# Fitting a minibinder to a Planctomycetota nucleotidyltransferase

The binder covers a surface of loops, short helical stretches and strands on a nucleotidyltransferase from Planctomycetota, where exposed hydrophobic and aromatic side chains lie among polar and charged ones.

Target sequence: MASTLDILRRLQQANVEFVLVGGMAGVLHGASQVTEDLDVCAPFTSENLGRLIASLDGLRPMLRMQARPIPLSRDPAILTTYRNLYLSTDLGQLDVLSDITGIGAFAEVTRRSTSMTVQGLVCRVIDLAALIDAKRALGRAKDLQVALELEAILKNIRSR

The binder has 67 residues, arranged as three helices and a short tail.

Starting sequence: SEEEEAKAILKGLFGLKVYFMENGDAEALEKILKLIVEVKEKHPEIFEPVSDEFQKAMEKMNGKDNY

Predicted structure:
């Protein structure tokens, strides 16, 4: 948790555009999942990916591969060739996604997001309904179980 | 057409990208990625991460599926 907040602080300080998604977004909406991984949706433009590189300076970011980790390229134009960046850093894992299954790319994800304060940091977080849609679009048994929990949370919010 | 040829080249380059990522060959990967950027610069109107079957295969290999 503390290392995850340090990654978030770095992203914010470098003015990286992103929306929090995945398990951390679920926890922020009240889900019971325990996660230390950080998942974000971000625009894969050279400008934003350059800011991402700067935000991770000194943290030895590596692409997670089956055979061995690969150092993250320092050329933002090269990074635009990836759909997703699955990173390990000295502060923990960070996954950067260009689009979210069932939702769309950064513009669509941002439209379905809200601002939340995460231990003093103001971050965009995907809406609860959008997170449910994404989990159902993935469709694995574990995703559907998470979707059921999130749907129950959403129902309670709407009944208040 | 020149556009169709560029799309076919990109598909081949993405295949090599996945291959070298799976093998952890950072030097070869960098070279392939530079070629992809060059094709994108020469054909900016046709560059889309259209079908990214190889990116989806990478996601499965990493076991990351938080959506």
């Amino acid at each position: 948790m503390a290392s995850t907040l340090d990654i978030l602080r770095r992203l914010q300080q470098a003015n990286v555009e992103f929306v929090l998604v995945g398990g951390m977004a679920g926890v922020l909406h009240g889900a019971s999942q325990v996660t230390e991984d950080l998942d974000v949706c971000a625009p894969f433009t050279s400008e934003n990916l350059g800011r991402l590189i700067a935000s991770l300076d000194g943290l030895r970011p590596m692409l997670r591969m089956q055979a061995r980790p690969i150092p993250l390229s320092r050329d933002p134009a090269i990074l635009t060739t990836y759909r997703n960046l699955y990173l390990s850093t000295d502060l923990g894992q960070l996954d950067v996604l260009s689009d979210i299954t069932g939702i769309g790319a950064f513009a669509e994800v941002t439209r379905r997001s809200t601002s939340m304060t995460v231990q003093g940091l103001v971050c965009r977080v995907i809406d609860l309904a959008a997170l449910i849609d994404a989990k159902r679009a993935l469709g694995r048994a574990k995703d559907l179980q998470v979707a059921l929990e999130l749907e129950a949370i959403l129902k309670n919010i709407r009944s208040r | 057409s020149e556009e169709e040829e560029a799309k076919a080249i990109l598909k081949g380059l993405f295949g090599l990208k996945v291959y070298f990522m799976e093998n952890g060959d950072a030097e070869a990967l960098e070279k392939i990625l530079k070629l992809i950027v060059e094709v994108k610069e020469k054909h900016p109107e046709i560059f889309e991460p259209v079908s990214d079957e190889f990116q989806k295969a990478m996601e499965k290999m990493n076991g990351k599926d938080n959506y």

All structures and outcomes here are computed, so each verdict describes the quality of a predicted interface that no experiment has tested. Every variant makes substitutions in the binder and is compared with the baseline, the best design up to that point.

## Variant 1

Problem: What happens when we change serine 51 to arginine, in the third helix?

Solution: The modelled interaction gets much stronger, and Arg51 enters the baseline. Serine has no lasting contact, whereas arginine hydrogen-bonds to the backbone of target Thr81 and Tyr82 and lies against Tyr82 and Arg83. Its length probably bridges a gap that serine cannot, although the binder also shifts position.

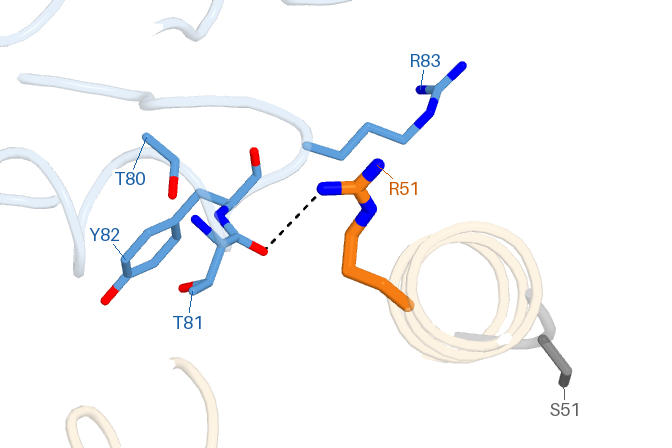
Serine 51 (gray) to arginine (orange) beside target Thr80, Thr81, Tyr82 and Arg83 (blue), with the old binder laid onto the new pose. Only one of the repeated predictions is pictured each time, with dashes for its possible hydrogen bonds; a bond that most other predictions lack is treated as absent in the text.

## Variant 2

Problem: In the first helix, how does methionine 21 to leucine fare?

Solution: It is a predicted loss, so methionine stays. Methionine touches both Met65 and Ile70 of the target, while leucine keeps only Met65. Both side chains are hydrophobic, which suggests that the reach of a flexible, unbranched chain matters here.

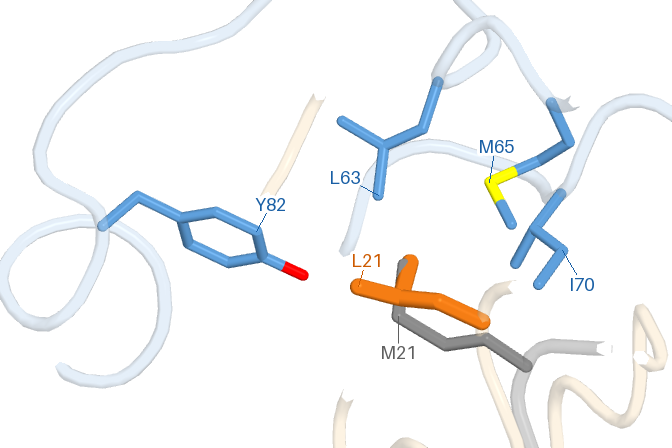
Methionine 21 to leucine, with target Leu63, Met65, Ile70 and Tyr82.

## Variant 3

Problem: What follows from two substitutions in the second helix, isoleucine 36 to alanine and lysine 40 to arginine?

Solution: The variant is about level by the score and is not adopted. Alanine gives up most of isoleucine's contact with target Thr81. Arginine loses lysine's packing but preserves its hydrogen bond to target Thr80, so either long hydrogen-bond donor may serve.

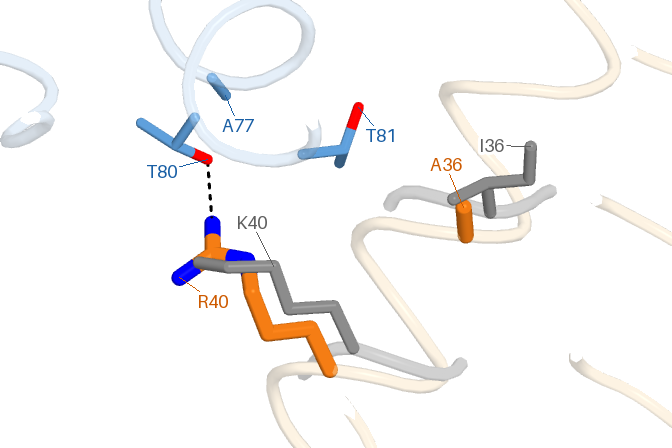
Isoleucine 36 to alanine and lysine 40 to arginine, near target Ala77, Thr80 and Thr81.

## Variant 4

Problem: How does the tail respond to asparagine 66 to proline?

Solution: The modelled interaction is essentially unchanged, and the baseline stands. Asparagine only grazes the target, while proline rests against target Leu138 and makes a backbone hydrogen bond to Arg140. Contacts around target Thr80 and Thr81 disappear, perhaps cancelling the benefit.

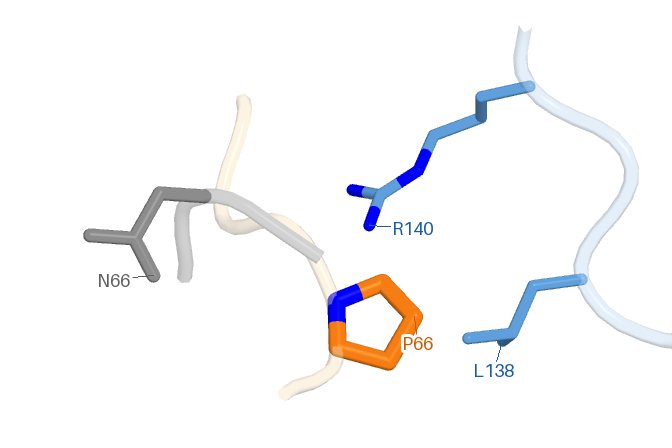
Asparagine 66 to proline by target Leu138 and Arg140, with the old binder laid onto the new pose.

## Variant 5

Problem: What would you expect from aspartate 52 to glycine, in the third helix?

Solution: By the model, this design is far less likely to bind, so Asp52 stays. Aspartate lies against target Arg83 and forms a salt bridge with it, and glycine does neither. The missing charge pair is a likely cause, and glycine's flexibility may also loosen the helix.

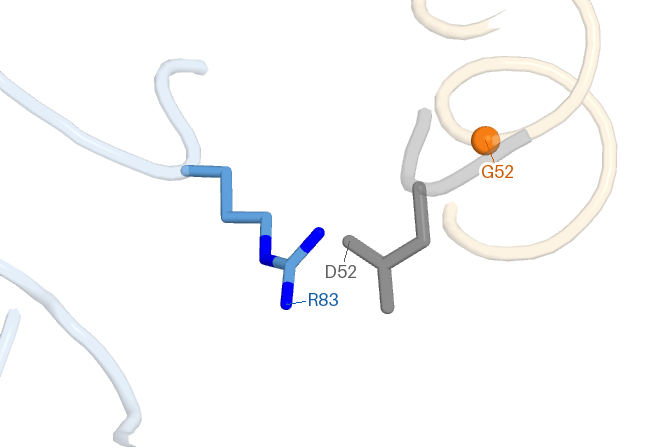
Aspartate 52 to glycine, with target Arg83.

## Variant 6

Problem: One turn further along, what does glutamine 55 to tyrosine do?

Solution: It brings a large predicted loss and is dropped. Tyrosine retains glutamine's contact with target Arg83 and adds Tyr82. However, binder Met21 leaves target Met65, binder Leu29 leaves target Ile70, and binder Lys56 approaches the similarly charged target Arg83. Making room for the ring seems to disturb the wider fit.

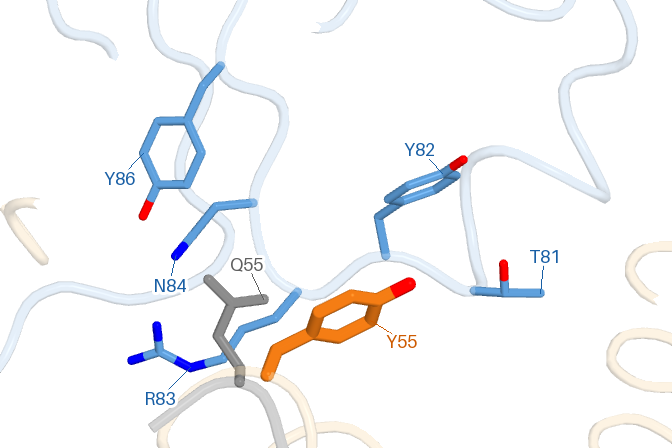
Glutamine 55 to tyrosine, among target Thr81, Tyr82, Arg83, Asn84 and Tyr86.

## Variant 7

Problem: What if we combine lysine 40 to alanine with arginine 51 to alanine?

Solution: The modelled interaction gets much weaker, and both long side chains stay. Ala40 loses contact with target Thr80 and Thr81. Ala51 still touches target Arg83 but lacks arginine's hydrogen bonds and its contact with Tyr82, and the binder moves. We cannot divide the cost between the two substitutions.

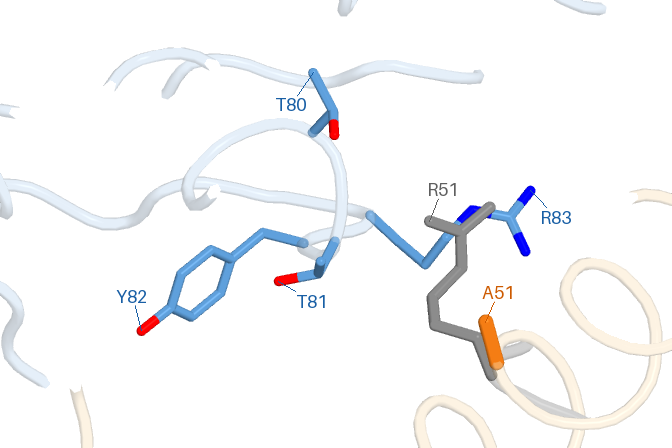
Arginine 51 to alanine, beside target Thr80, Thr81, Tyr82 and Arg83.

## Variant 8

Problem: How does glutamate 22 to tyrosine, in the first helix, fare together with aspartate 52 to glutamine?

Solution: The pair is far inferior by the score and is set aside. Glu22 hardly meets the target, whereas Tyr22 leans on target Gln66. Neutral Gln52 loses the salt bridge to target Arg83, and the pose changes. This agrees with variant 5 in pointing to the acid at 52, although the tyrosine may contribute.

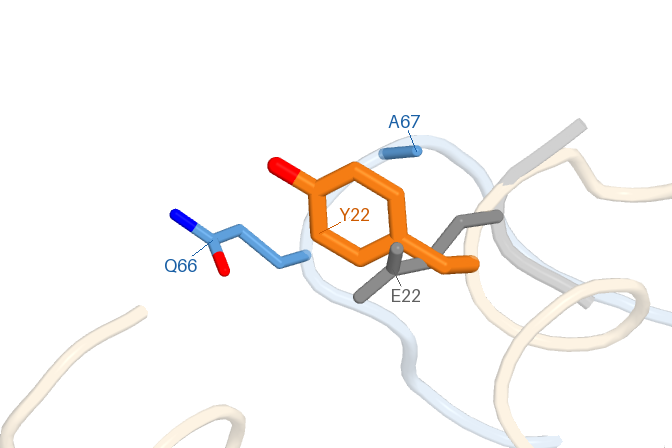
Glutamate 22 to tyrosine, near target Gln66 and Ala67.

## Variant 9

Problem: What comes of swapping isomers in the second helix, leucine 33 to isoleucine?

Solution: The predicted loss is large, and leucine remains. Either residue touches target Ile78, so that contact does not explain it. Nearby, binder Val37 loses its packing with target Ala77 and Thr81. Isoleucine branches closer to the backbone, which may change how the helix settles on the surface.

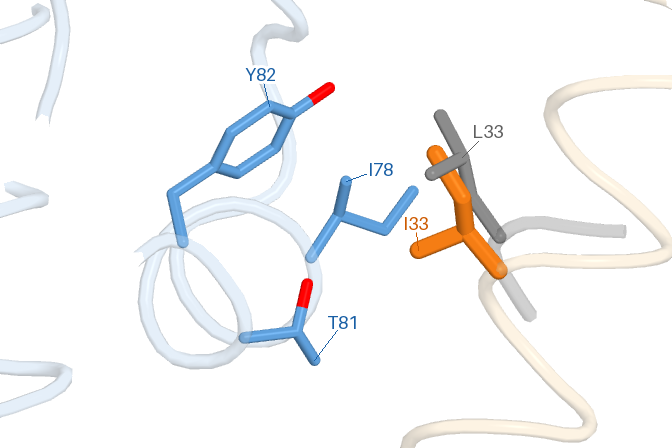
Leucine 33 to isoleucine, with target Ile78, Thr81 and Tyr82.

## Variant 10

Problem: What do methionine 21 to isoleucine and lysine 40 to proline do together?

Solution: They make binding far less likely, by the model, and neither is kept. The baseline residues engage target Met65, Ile70, Thr80 and Thr81, but this variant cannot be placed reliably, so we have no new contacts to compare. Either substitution could be responsible.

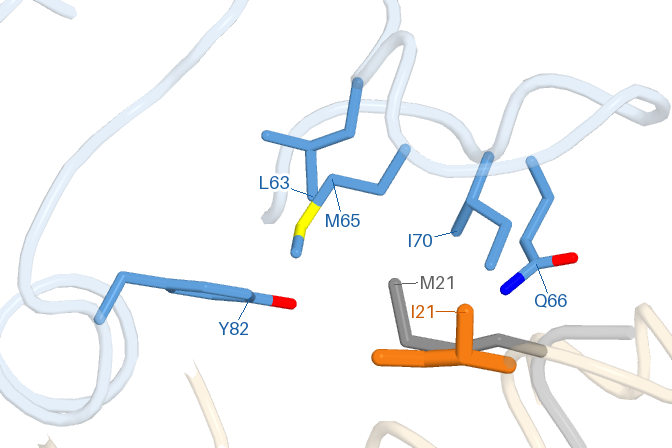
Methionine 21 to isoleucine, with target Leu63, Met65, Gln66, Ile70 and Tyr82.

## Variant 11

Problem: How does the second helix take leucine 33 to phenylalanine with lysine 40 to arginine?

Solution: The modelled interaction weakens, leaving the baseline as it is. Phe33 keeps target Ile78 and adds Tyr82, and Arg40 maintains the hydrogen bond to target Thr80. Binder Leu29 and Val37, however, lose target Ile70 and Ala77 respectively. Since arginine is tolerated in variant 3, the bulky ring is the likelier cause, though it is not tested alone.

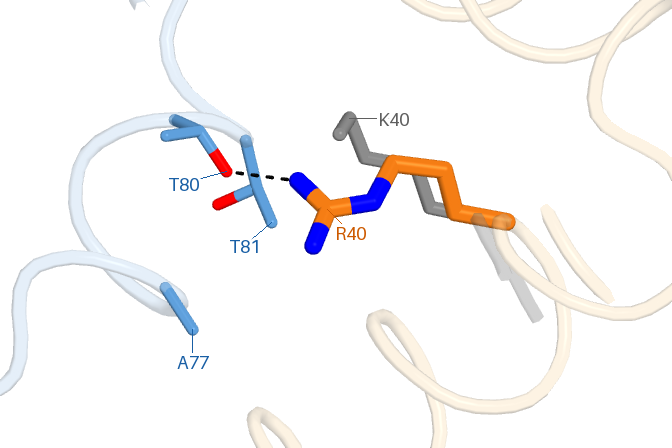
Lysine 40 to arginine, near target Ala77, Thr80 and Thr81.

## Variant 12

Problem: What does lysine 40 to proline do by itself?

Solution: The result is far inferior by the score, and lysine stays. Where lysine hydrogen-bonds to target Thr80, proline leaves no trustworthy pose to inspect. Proline lacks the backbone amide hydrogen that a helix uses, so it probably distorts the second helix. This substitution alone could account for variant 10.

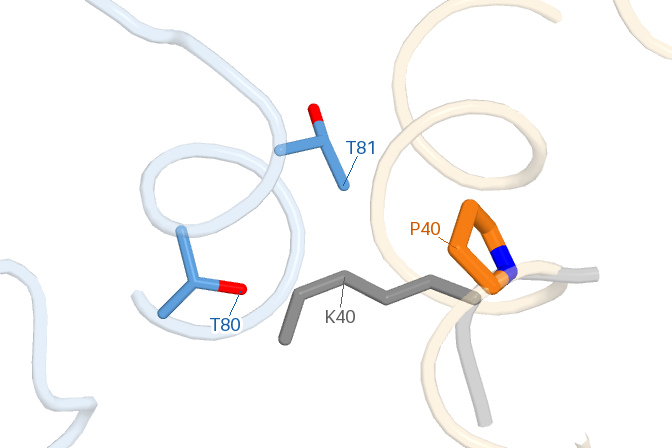
Lysine 40 to proline by target Thr80 and Thr81, with the variant laid onto the earlier design's pose.

## Variant 13

Problem: What happens when two charges are reversed, glutamate 22 to lysine and, in the third helix, glutamate 59 to lysine?

Solution: We get a predicted loss, so both glutamates remain. Position 22 only skims the target with either charge. Glu59 hydrogen-bonds to target Tyr86, whereas Lys59 finds no regular partner. That missing bond is a plausible explanation, but the pair does not isolate it.

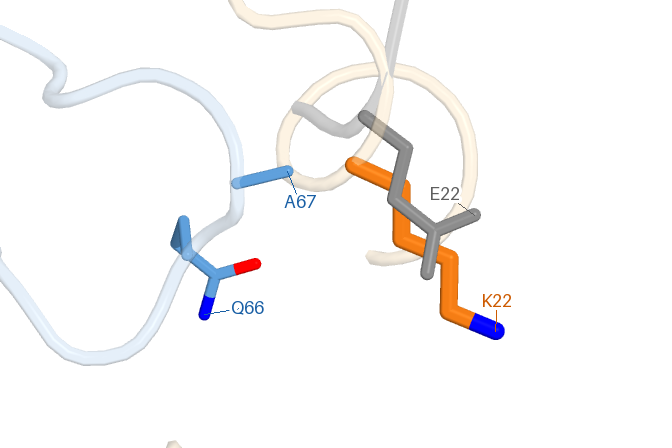
Glutamate 22 to lysine, near target Gln66 and Ala67.

## Variant 14

Problem: In the tail, what is the effect of lysine 64 to isoleucine?

Solution: The design is more likely to bind, by the model, and Ile64 joins Arg51 in the baseline. Isoleucine keeps lysine's contact with target Tyr86 and adds target Met65. A nonpolar side chain plausibly suits this pairing of an aromatic ring and a methionine. Binder Arg51 meanwhile loses its hydrogen bonds to the target backbone, so these appear dispensable here.

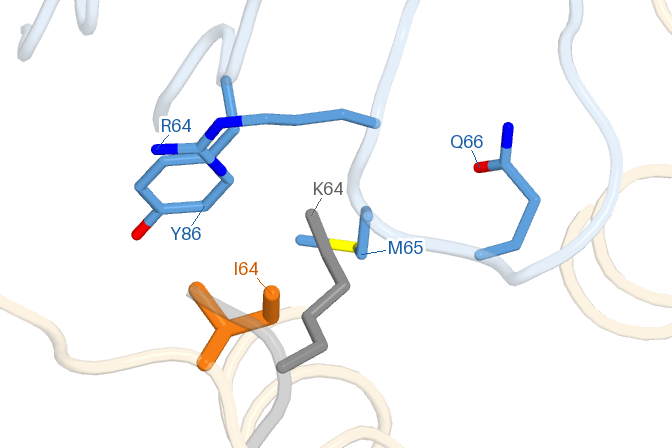
Lysine 64 to isoleucine, among target Arg64, Met65, Gln66 and Tyr86.

## Variant 15

Problem: On this baseline, how does methionine 21 to leucine fare?

Solution: It is again inferior by the score, and methionine is retained. This time leucine keeps target Ile70 and loses Met65, the reverse of variant 2. In both settings it covers only part of the patch that methionine spans. Binder Tyr67 also loses hydrogen bonds to target Asp39 and Thr101.

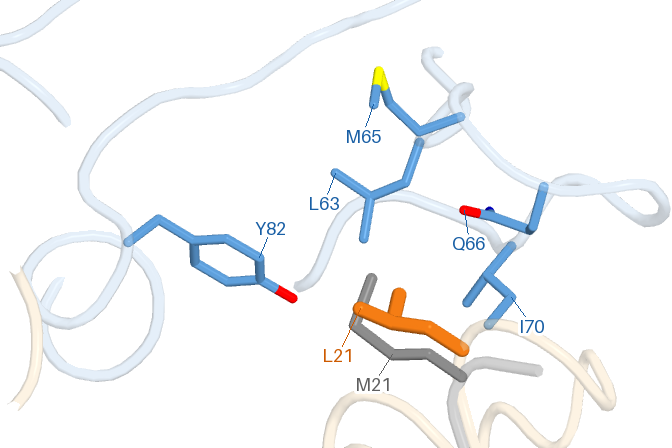
Methionine 21 to leucine, with target Leu63, Met65, Gln66, Ile70 and Tyr82.

## Variant 16

Problem: At the tip of the tail, what does tyrosine 67 to phenylalanine change?

Solution: Binding is about equally likely, by the model, and tyrosine stays. Phenylalanine loses the hydrogen bonds to target Asp39 and Thr101. It packs more widely, adding target Val21, Ile100 and Leu131 among others, and its backbone bonds to target Lys135. Hydrophobic contact seems to compensate for the polar contact given up.

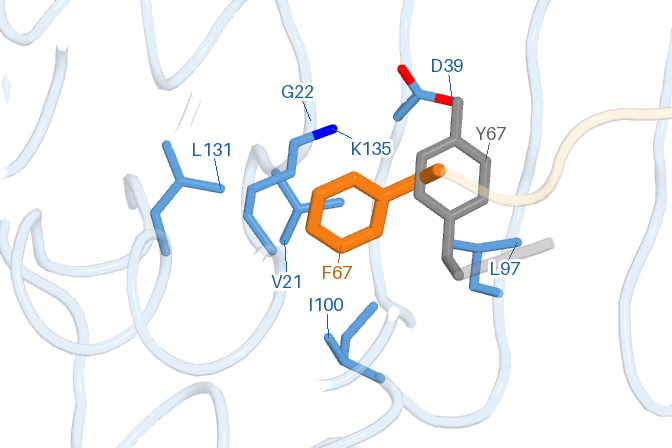
Tyrosine 67 to phenylalanine, among target Val21, Gly22, Asp39, Leu97, Ile100, Leu131 and Lys135.

## Variant 17

Problem: What results from methionine 21 to phenylalanine plus asparagine 66 to histidine?

Solution: The modelled interaction gets weaker, and neither is carried forward. Phe21 adds target Leu63 to methionine's partners, and His66 gains a backbone hydrogen bond to target Arg140. Yet binder Asp52 and Asp65 stop packing against target Arg83 and Arg140 respectively, and binder Tyr67 loses its bond to target Asp39. These losses may outweigh the local additions.

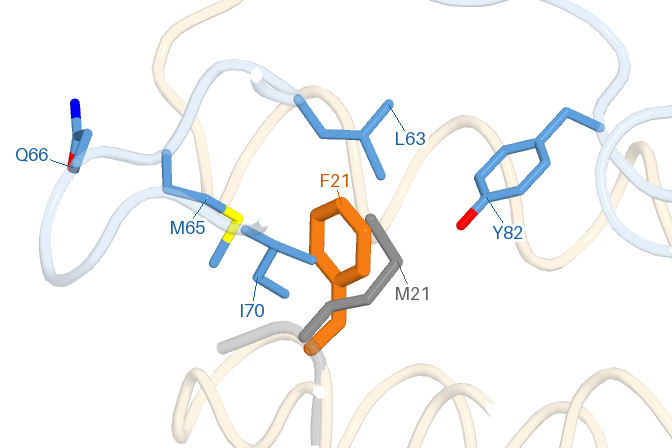
Methionine 21 to phenylalanine, with target Leu63, Met65, Gln66, Ile70 and Tyr82.

## Variant 18

Problem: What about glutamate 45 to lysine, in the third helix, with asparagine 66 to proline?

Solution: This is a predicted gain, and both enter the baseline. Where asparagine only brushes the surface, Pro66 sits against target Tyr86 and hydrogen-bonds through its backbone to Arg140. Binder Asp65 gains packing with target Lys142, although binder Met21 leaves target Met65. Position 45 has no stable contact before or after, so contacts cannot explain any part it plays. Proline may steady the tail, but it makes little difference on the earlier baseline in variant 4, and the credit belongs to the pair.

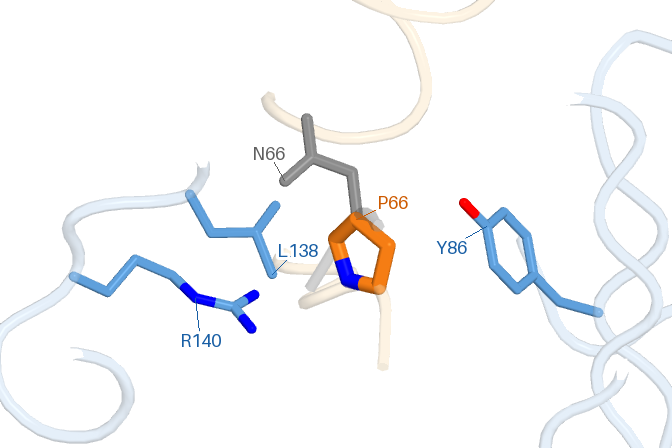
Asparagine 66 to proline, beside target Tyr86, Leu138 and Arg140.

## Variant 19

Problem: In the second helix, what would you expect from lysine 40 to phenylalanine?

Solution: The modelled interaction becomes far weaker, so lysine stays. The ring cannot replace lysine's hydrogen bond to target Thr80 and scarcely reaches that residue. New contacts from the third helix to target Gln66 and Arg83 apparently do not compensate.

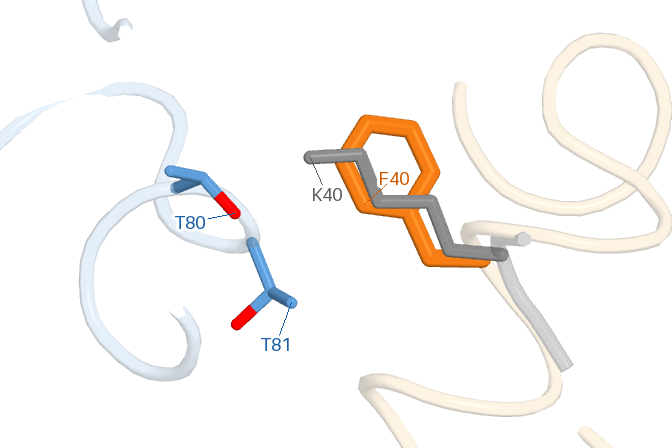
Lysine 40 to phenylalanine, near target Thr80 and Thr81.

## What this target wants from a binder

The best design is variant 18, far superior to the start by the score and with a confidently predicted interface. It carries glutamate 45 to lysine, serine 51 to arginine, lysine 64 to isoleucine and asparagine 66 to proline.

Final sequence: SEEEEAKAILKGLFGLKVYFMENGDAEALEKILKLIVEVKEKHPKIFEPVRDEFQKAMEKMNGIDPY

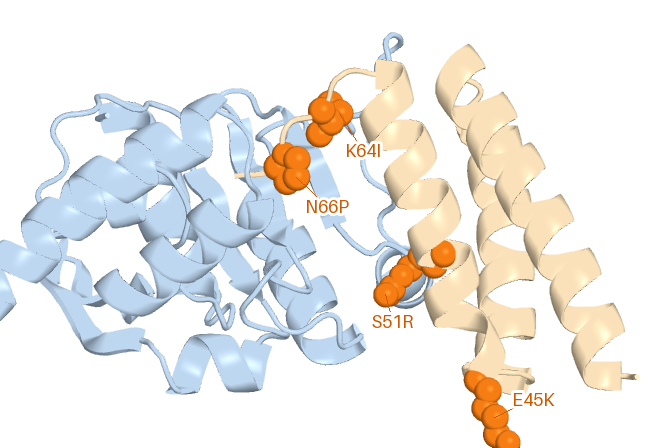
The final complex, with the target pale blue, the binder pale orange and the side chains that differ from the start as orange spheres.

Around target Tyr82 and Arg83, the predictions favor a long arginine at binder position 51 and an acid at 52. They also favor a long hydrogen-bond donor at 40 for target Thr80 and, less certainly, glutamate at 59 for target Tyr86.

At the hydrophobic contacts, shape matters to the model. It prefers flexible methionine at 21 near target Ile70, leucine at 33 against target Ile78, and isoleucine at 64 against target Met65 and Tyr86. The tail accepts proline at 66, favored in company with Lys45, and either tyrosine or phenylalanine at 67.

The predictions argue against proline or phenylalanine at 40, removing the acid at 52, tyrosine at 55, and even the conservative choices of leucine at 21 and isoleucine at 33. Larger rings often add a local contact while others disappear, so each substitution is best judged across the whole interface.